Biochemist: The target is a YdhG-like domain-containing protein from the Terrabacteria group: MATKSKNDSAAVEAYLATLPQNEQDALESLRRLIKETVPQVEERISYGTTVMFSLGHDLVGFVSQKKHLSFFTASPKLAAAMKDEITKTHKVSGATIHFTPDNPLPTPLVEKIIKARLSENKASRRLNNGLEA

The starting binder is a nanobody, numbered sequentially along its chain: DVQLVESGGGSVQAGGSLRLSCAASGRVEDILFVAWFRQAPGKEREFVVAINFKTGYTSYADSVKGRFTISVDNAKDTVYLQMNSLKPEDTAVYYCAAMLPTGLYDDSGLYWGLGTQVTVSS

Predicted structure:
Amino acid sequence: MATKSKNDSAAVEAYLATLPQNEQDALESLRRLIKETVPQVEERISYGTTVMFSLGHDLVGFVSQKKHLSFFTASPKLAAAMKDEITKTHKVSGATIHFTPDNPLPTPLVEKIIKARLSENKASRRLNNGLEA
Amino acid sequence: DVQLVESGGGSVQAGGSLRLSCAASGRVEDILFVAWFRQAPGKEREFVVAINFKTGYTSYADSVKGRFTISVDNAKDTVYLQMNSLKPEDTAVYYCAAMLPTGLYDDSGLYWGLGTQVTVSS
Repeated sequence: MATKSKNDSAAVEAYLATLPQNEQDALESLRRLIKETVPQVEERISYGTTVMFSLGHDLVGFVSQKKHLSFFTASPKLAAAMKDEITKTHKVSGATIHFTPDNPLPTPLVEKIIKARLSENKASRRLNNGLEA
Repeated sequence: DVQLVESGGGSVQAGGSLRLSCAASGRVEDILFVAWFRQAPGKEREFVVAINFKTGYTSYADSVKGRFTISVDNAKDTVYLQMNSLKPEDTAVYYCAAMLPTGLYDDSGLYWGLGTQVTVSS
């Protein structure tokens, strides 16, 4: 119980600190943007070493991979719907957008994805509550 | 699935040195990285340094760069934190923590030691 704590931000901090400096800087910038966009967002490490951000349900995440960084939209449907916009500058694979420290995700794109994910999660919550009534 | 035991804390005057140890047992071969954190009374826990066991890459908090050095003795499954030029601001309980791989749907967290007290007098 006490050995695995609620301090998921500590795990995220430690994970990022083990990355090369350029990746660390890029992911810290992305982490800051996510937290500013959703101030009450919770962060944790899940799905191996992915940093996941959630508010009740998973919203978005990121991870460092061998040849690139990945931004996880947590919604293949959303990624597909935004594919034309995303592929102007970045590669999309399923629910994931590939980026690098030298080609970061544009701030407006990240904000748009997060807001769409919040909307998707709210719609899902309303449906579940309505069906159970 | 890993146990961590810190040692080497104590009292020292400003400008002095201490060497902390973090002895690991259990699933030590699975450790992805180790980090040191510290917590002073009435303050939030603060990141100090981390080391990636696969790559050896290290990163330090700005407040300790150039004064603290992390190292690993794989034969003893022990991580060391050499703390030089200590300041009263370094007074805290120091914790080592380790990350191990988890299953695909399991949440990950740090496995924590119990901590060791470091006190730096003016």

Where do they meet?

Structural biologist: The binder's framework, CDR1 and CDR2 cover a helical face of the target around Ala10, Ala14 and Thr18, and the loop beyond it. CDR3 runs along the target strand from Arg44 to Tyr47. All structures and outcomes here are model predictions, so experiments might disagree.

Biochemist: Does swapping methionine 99 to leucine in CDR3 make this a weaker binder?

Structural biologist: Yes, it is predicted to be weaker. Met99 rests against target Ile45, while leucine finds no lasting partner, and binder Asp106 loses its backbone hydrogen bond to target Ser46. The shorter, branched side chain probably lacks the reach. The start remains the working design.

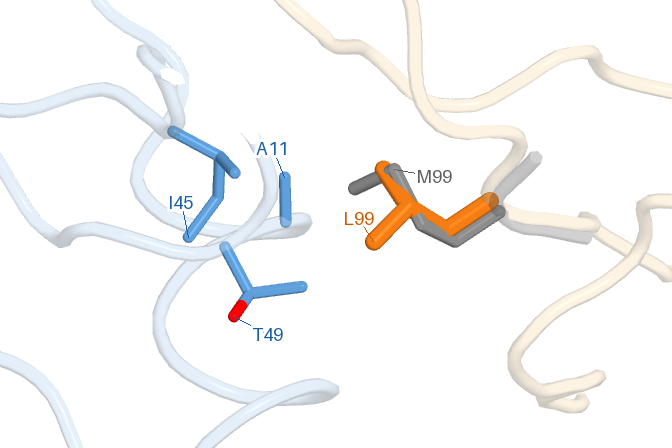
Methionine 99 to leucine near target Ala11, Ile45 and Thr49, with the old side chain gray, the new one orange and target residues blue. Dashes in these pictures mark polar contacts in a single prediction; the text counts only contacts that most of the models share.

Biochemist: Say whether this set hurts or helps: tyrosine 57 to isoleucine, serine 59 to glutamate, leucine 104 to phenylalanine and serine 108 to tyrosine.

Structural biologist: It hurts predicted binding badly, and the variant cannot be placed reliably. In CDR2, Tyr57 had covered target Thr18, Leu19 and Pro20, and isoleucine offers less surface. Tyrosine at 108 might also crowd target Ile45, but no single swap can be blamed.

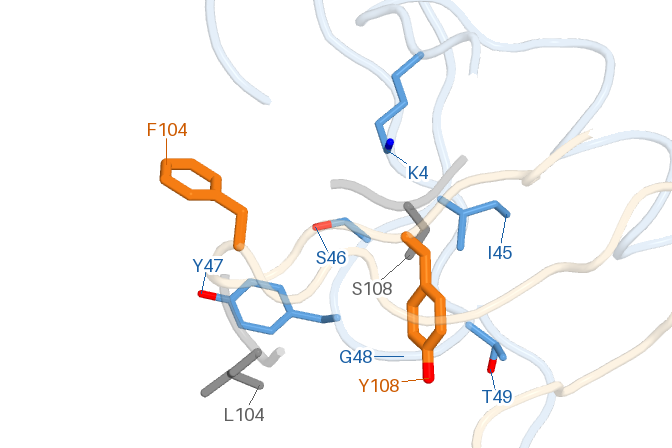
Serine 108 to tyrosine and leucine 104 to phenylalanine, with target Lys4 and Ile45 through Thr49.

Biochemist: What would you expect from leucine 110 to histidine in CDR3?

Structural biologist: Expect much weaker binding, with no dependable pose. Leu110 lies against target Ala10 and Ala11. Their methyl groups suit a greasy partner and presumably offer little to a polar ring.

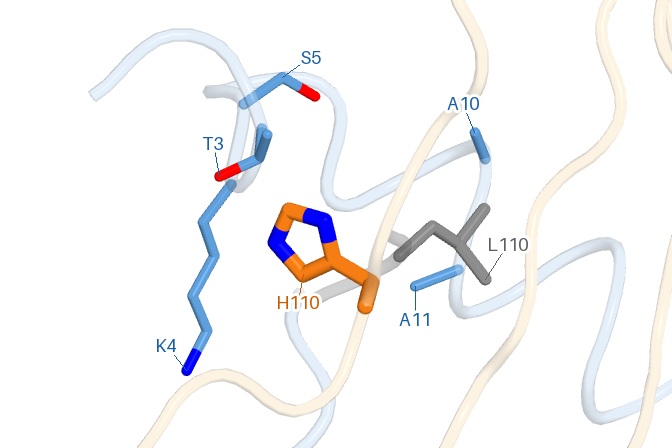
Leucine 110 to histidine, overlaid on the earlier design's pose, near target Ser5, Ala10 and Ala11.

Biochemist: Do threonine 102 to isoleucine, leucine 104 to phenylalanine and leucine 110 to methionine weaken binding?

Structural biologist: Yes, modelled binding is weaker, and the pose is uncertain. Thr102 and Leu104 only grazed target Gly48 and Tyr47. Methionine keeps position 110 hydrophobic, so shape may matter there too, though the other swaps cloud that inference.

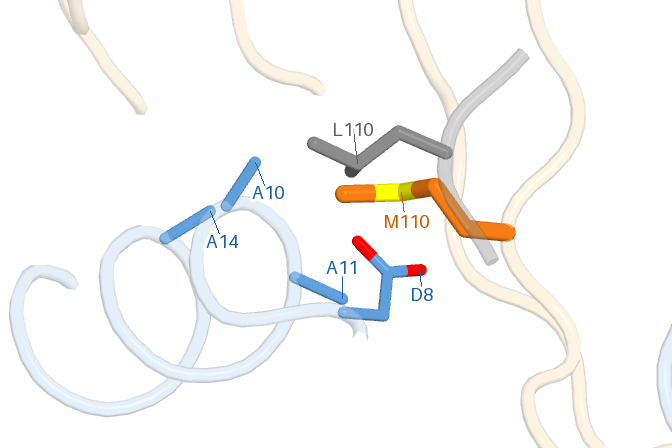
Leucine 110 to methionine beside target Asp8, Ala10, Ala11 and Ala14.

Biochemist: Do serine 59 to tryptophan, methionine 99 to tyrosine and aspartate 107 to tryptophan hurt or help?

Structural biologist: They hurt greatly in the prediction, leaving no trustworthy complex. Asp107 had a salt bridge with target Arg44 and a hydrogen bond to Ser46. Tryptophan removes that charge, and three new aromatics may be too much bulk.

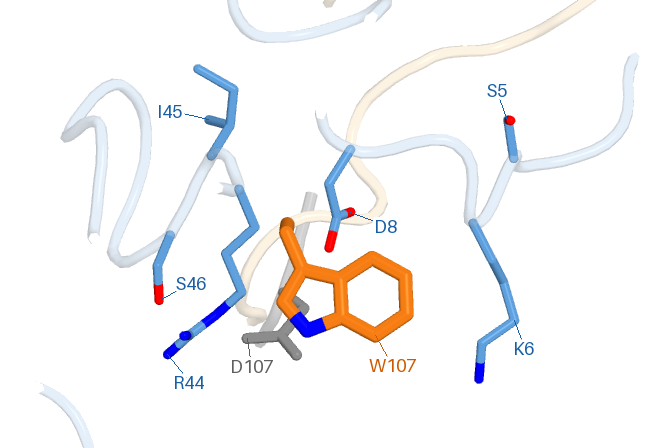
Aspartate 107 to tryptophan near target Arg44, Ile45 and Ser46.

Biochemist: What would you expect from serine 108 to asparagine?

Structural biologist: Expect stronger binding, probably. Like serine, asparagine touches target Ile45 and shares a main-chain hydrogen bond with it. The gain appears nearby, where binder Leu104 now pairs its backbone with target Tyr47. Asparagine may help CDR3 settle along the strand. This becomes the working design.

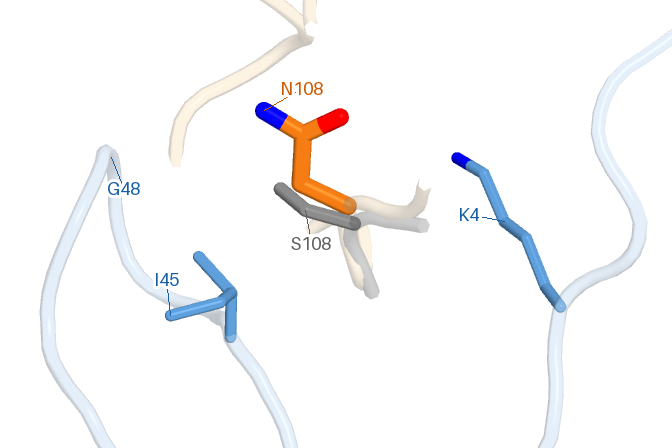
Serine 108 to asparagine with target Lys4, Ile45 and Gly48.

Biochemist: Is binding weaker with leucine 32 to proline, alanine 50 to serine, asparagine 108 to glutamate and leucine 110 to isoleucine?

Structural biologist: Yes, far weaker as computed, with no settled placement. Proline could distort CDR1, glutamate brings charge beside target Ile45, and isoleucine reshapes the contact with target Ala10 and Ala11. Any of these could contribute.

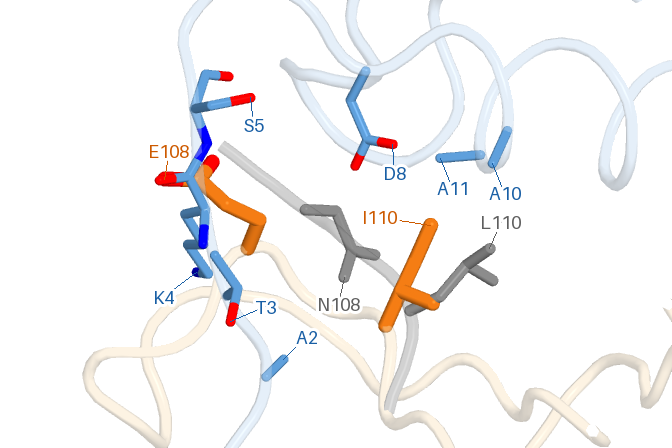
Asparagine 108 to glutamate and leucine 110 to isoleucine, overlaid on the earlier pose, near target Lys4, Asp8, Ala10 and Ala11.

Biochemist: Say whether these hurt or help: phenylalanine 33 to tryptophan, tyrosine 57 to phenylalanine, leucine 104 to phenylalanine and leucine 110 to phenylalanine.

Structural biologist: They hurt predicted binding severely, and the docking is unreliable. Phe33 in CDR1 had nestled against target Ala14, Tyr15 and Thr18, where a larger ring may not fit. Tyr57 also had a hydrogen bond to the backbone of target Gln21, which phenylalanine's side chain cannot make.

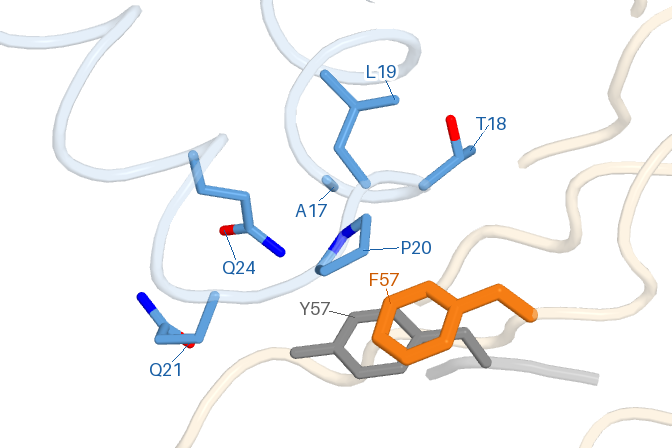
Tyrosine 57 to phenylalanine beside target Ala17 through Gln21, and Gln24.

Biochemist: What would you expect from phenylalanine 33 to tyrosine, alanine 50 to asparagine, leucine 104 to tyrosine and tyrosine 111 to isoleucine?

Structural biologist: Expect much weaker binding, with the arrangement in doubt. Phe33 and, loosely, Ala50 faced the helix around target Ala14 and Thr18. Larger, more polar replacements may suit that surface poorly. Tyr111 had no regular contact to lose.

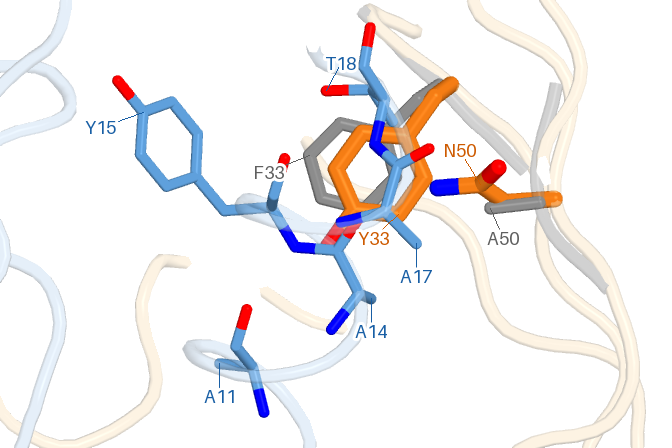
Phenylalanine 33 to tyrosine and alanine 50 to asparagine, overlaid on the earlier pose, near target Ala14, Tyr15, Ala17 and Thr18.

Biochemist: Do leucine 104 to histidine, leucine 110 to valine and tyrosine 111 to phenylalanine weaken binding?

Structural biologist: Yes, sharply by prediction, and no convincing pose emerges. Leu104 had leaned on target Tyr47, and valine at 110 may fall short of target Ala10 and Ala11. The effects cannot be separated.

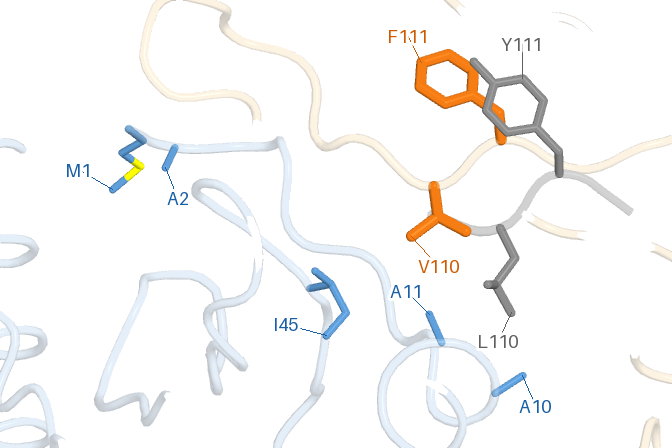
Leucine 110 to valine and tyrosine 111 to phenylalanine, with target Ala2, Ala10, Ala11 and Ile45.

Biochemist: Do threonine 102 to serine, glycine 103 to tyrosine and aspartate 106 to lysine hurt or help?

Structural biologist: They help predicted binding. All three CDR3 positions had little or no contact. Now Ser102 pairs its backbone with target Gly48, and Tyr103 lies over target Tyr47 and Gly48. Lys106 rests on that same tyrosine, probably through its long carbon chain, and makes backbone hydrogen bonds to target Arg44 and Ser46. Binder Pro101 and Met99 gain packing too, while Asn52, Tyr57 and Leu104 lose hydrogen bonds. The trio shares the credit and enters the working design.

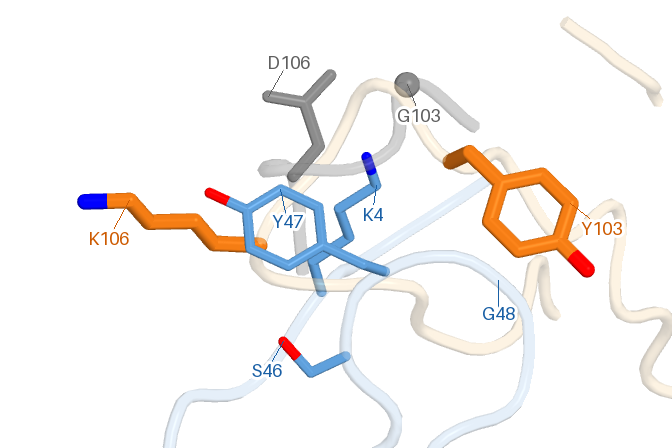
Aspartate 106 to lysine and glycine 103 to tyrosine, with target Lys4, Ser46, Tyr47 and Gly48.

Biochemist: What would you expect from glycine 109 to lysine?

Structural biologist: Expect weaker binding, likely. Glycine brushed target Lys4 and Asp8, and lysine only skims Asp8, with no salt bridge. Binder Lys106 and Tyr57 gain hydrogen bonds, but Pro101 and Ser102 lose their hold on the target's Gly48 loop. In this setting, replacing the flexible glycine seems to shift CDR3.

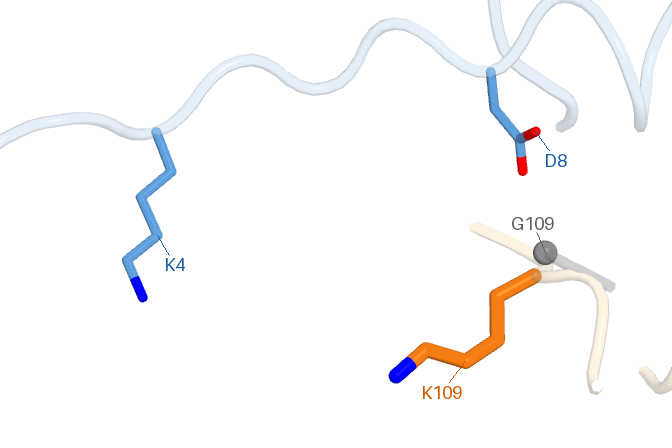
Glycine 109 to lysine near target Lys4 and Asp8.

Biochemist: Is binding weaker with phenylalanine 33 to glutamate, serine 59 to threonine, glycine 109 to tyrosine and leucine 110 to phenylalanine?

Structural biologist: Yes, the predicted drop is large, and the binder has no clear resting place. The set puts a charge against target Ala14 and Tyr15 and a bulky ring against Ala10 and Ala11, plausibly spoiling both hydrophobic contacts.

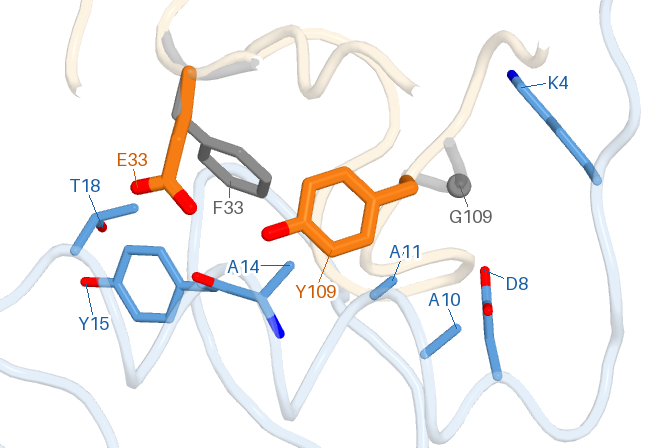
Phenylalanine 33 to glutamate and glycine 109 to tyrosine, overlaid on the earlier pose, near target Lys4, Asp8, Ala14, Tyr15 and Thr18.

Biochemist: Say whether leucine 104 to threonine, aspartate 107 to asparagine and glycine 109 to lysine hurt or help.

Structural biologist: They hurt modelled binding. Asn107 trades the salt bridge with target Arg44 for a hydrogen bond and packing, while positions 104 and 109 stay marginal. Binder Met99, Pro101 and Tyr103 lose contact with target Ala11, Thr49 and Tyr47, respectively, suggesting a looser CDR3.

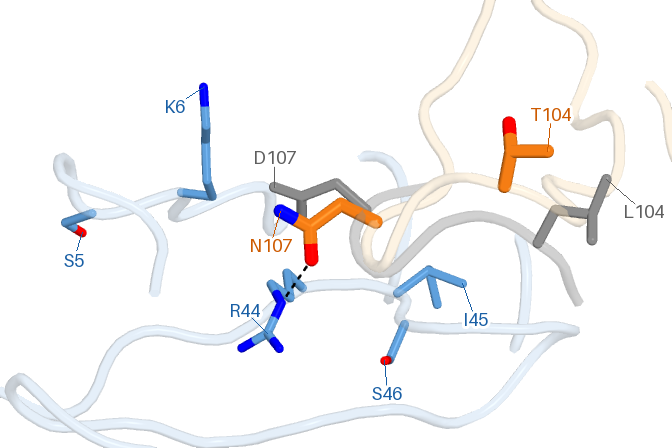
Aspartate 107 to asparagine and leucine 104 to threonine, with target Arg44, Ile45 and Ser46.

Biochemist: What would you expect from phenylalanine 33 to tyrosine, tyrosine 57 to phenylalanine, leucine 110 to serine and tyrosine 111 to glutamine?

Structural biologist: Expect far weaker binding and a doubtful pose. The aromatic swaps each differ by only a hydroxyl, but serine strips away the greasy side chain facing target Ala10 and Ala11. That fits the histidine result without isolating the cause.

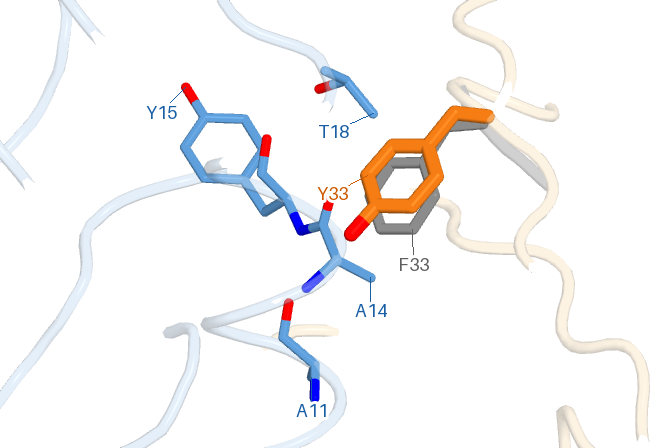
Phenylalanine 33 to tyrosine, overlaid on the earlier pose, with target Ala11, Ala14, Tyr15 and Thr18.

Biochemist: Do leucine 32 to tyrosine, tyrosine 105 to glutamate, aspartate 107 to asparagine and glycine 109 to lysine weaken binding?

Structural biologist: No, it is predicted to be stronger. Leu32 touched target Tyr15, and the longer tyrosine also reaches Thr49, spanning helix and loop. Glu105 keeps the main-chain bond to target Tyr47. Asn107 lies against target Arg44 without a salt bridge, and Lys109 still only skims target Asp8. Those two swaps appeared in a weaker variant, so the gain may come from position 32 or 105, or from keeping Leu104. All four join the working design.

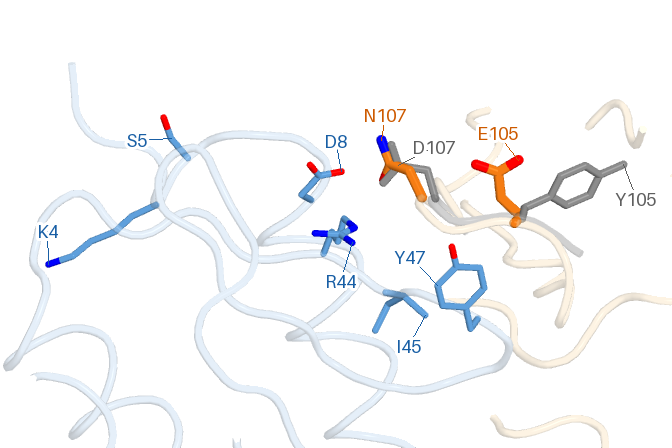
Aspartate 107 to asparagine and tyrosine 105 to glutamate, near target Arg44, Ile45 and Tyr47.

Biochemist: Do phenylalanine 33 to aspartate, tyrosine 57 to arginine, serine 59 to alanine and asparagine 108 to arginine hurt or help?

Structural biologist: They hurt predicted binding heavily. Asp33 hardly reaches the helix that phenylalanine covered, and binder Phe37 loses target Ala14. Arg57 and Ala59 keep their packing but drop hydrogen bonds to target Gln21 and Gln24. Arg108 adds contacts with target Tyr47 and Thr49, which apparently cannot compensate.

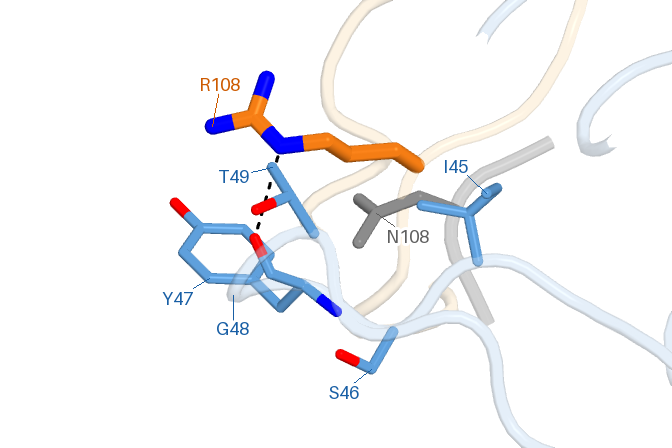
Asparagine 108 to arginine along target Ile45 through Thr49.

Biochemist: What would you expect from asparagine 52 to histidine, serine 59 to tryptophan, methionine 99 to tryptophan and lysine 106 to tyrosine?

Structural biologist: Expect much weaker binding, with no credible placement. The old side chains touched target Thr18, Ala17, Ile45 and Tyr47, respectively. Putting rings at all these occupied spots probably overcrowds the interface.

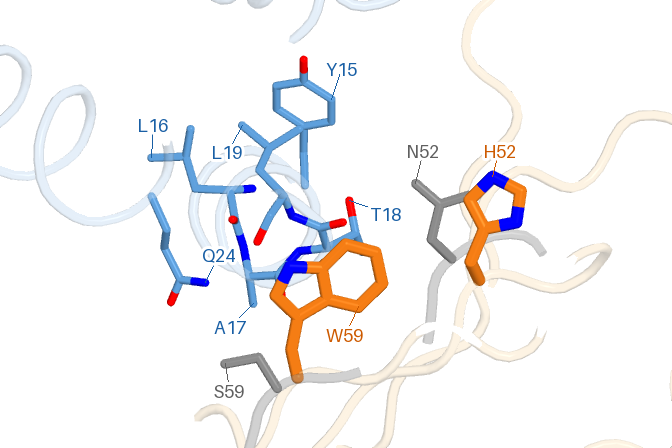
Serine 59 to tryptophan and asparagine 52 to histidine, overlaid on the earlier pose, near target Ala17, Thr18 and Gln24.

Biochemist: Which design comes out best?

Structural biologist: The one with Tyr32, Ser102, Tyr103, Glu105, Lys106, Asn107, Asn108 and Lys109. Its interface is confidently modelled, and its predicted binding is far better than the start's. Its sequence is: DVQLVESGGGSVQAGGSLRLSCAASGRVEDIYFVAWFRQAPGKEREFVVAINFKTGYTSYADSVKGRFTISVDNAKDTVYLQMNSLKPEDTAVYYCAAMLPSYLEKNNKLYWGLGTQVTVSS

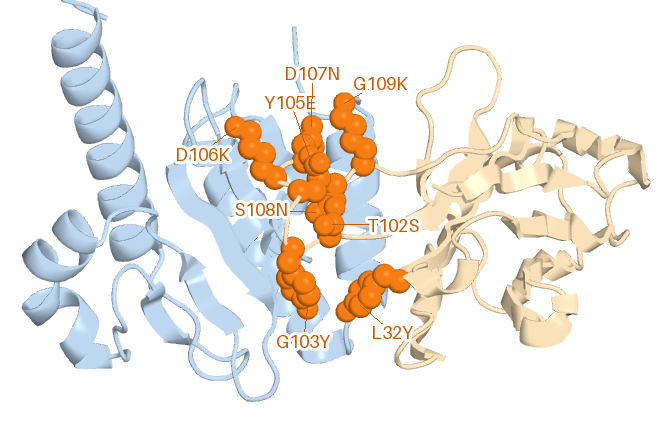
The final complex, with the target pale blue, the binder pale orange and side chains that differ from the start as orange spheres.

Biochemist: So what does this target want from a binder?

Structural biologist: On the target's alanine-rich helical face, the predictions favor close hydrophobic cover from binder Phe33, Phe37, Phe47, Leu110 and Trp112. Binder Tyr57 and Ser59 add packing and hydrogen bonds at the far end, and Tyr32 links helix to loop.

Along the target's Arg44 to Thr49 stretch, they favor backbone hydrogen bonds from binder positions 102, 105, 106 and 108, with asparagine at 108, a long methionine at 99, and Pro101 and Tyr103 over target Gly48. The salt bridge to target Arg44 appears dispensable.

They argue against a polar ring at 110, shortening Met99, and adding several bulky rings at once. Every variant that changed Phe33, Tyr57 or Ser59 also fared badly, though always alongside other swaps. The predicted gains come from sets that keep those residues and refit CDR3 against the strand.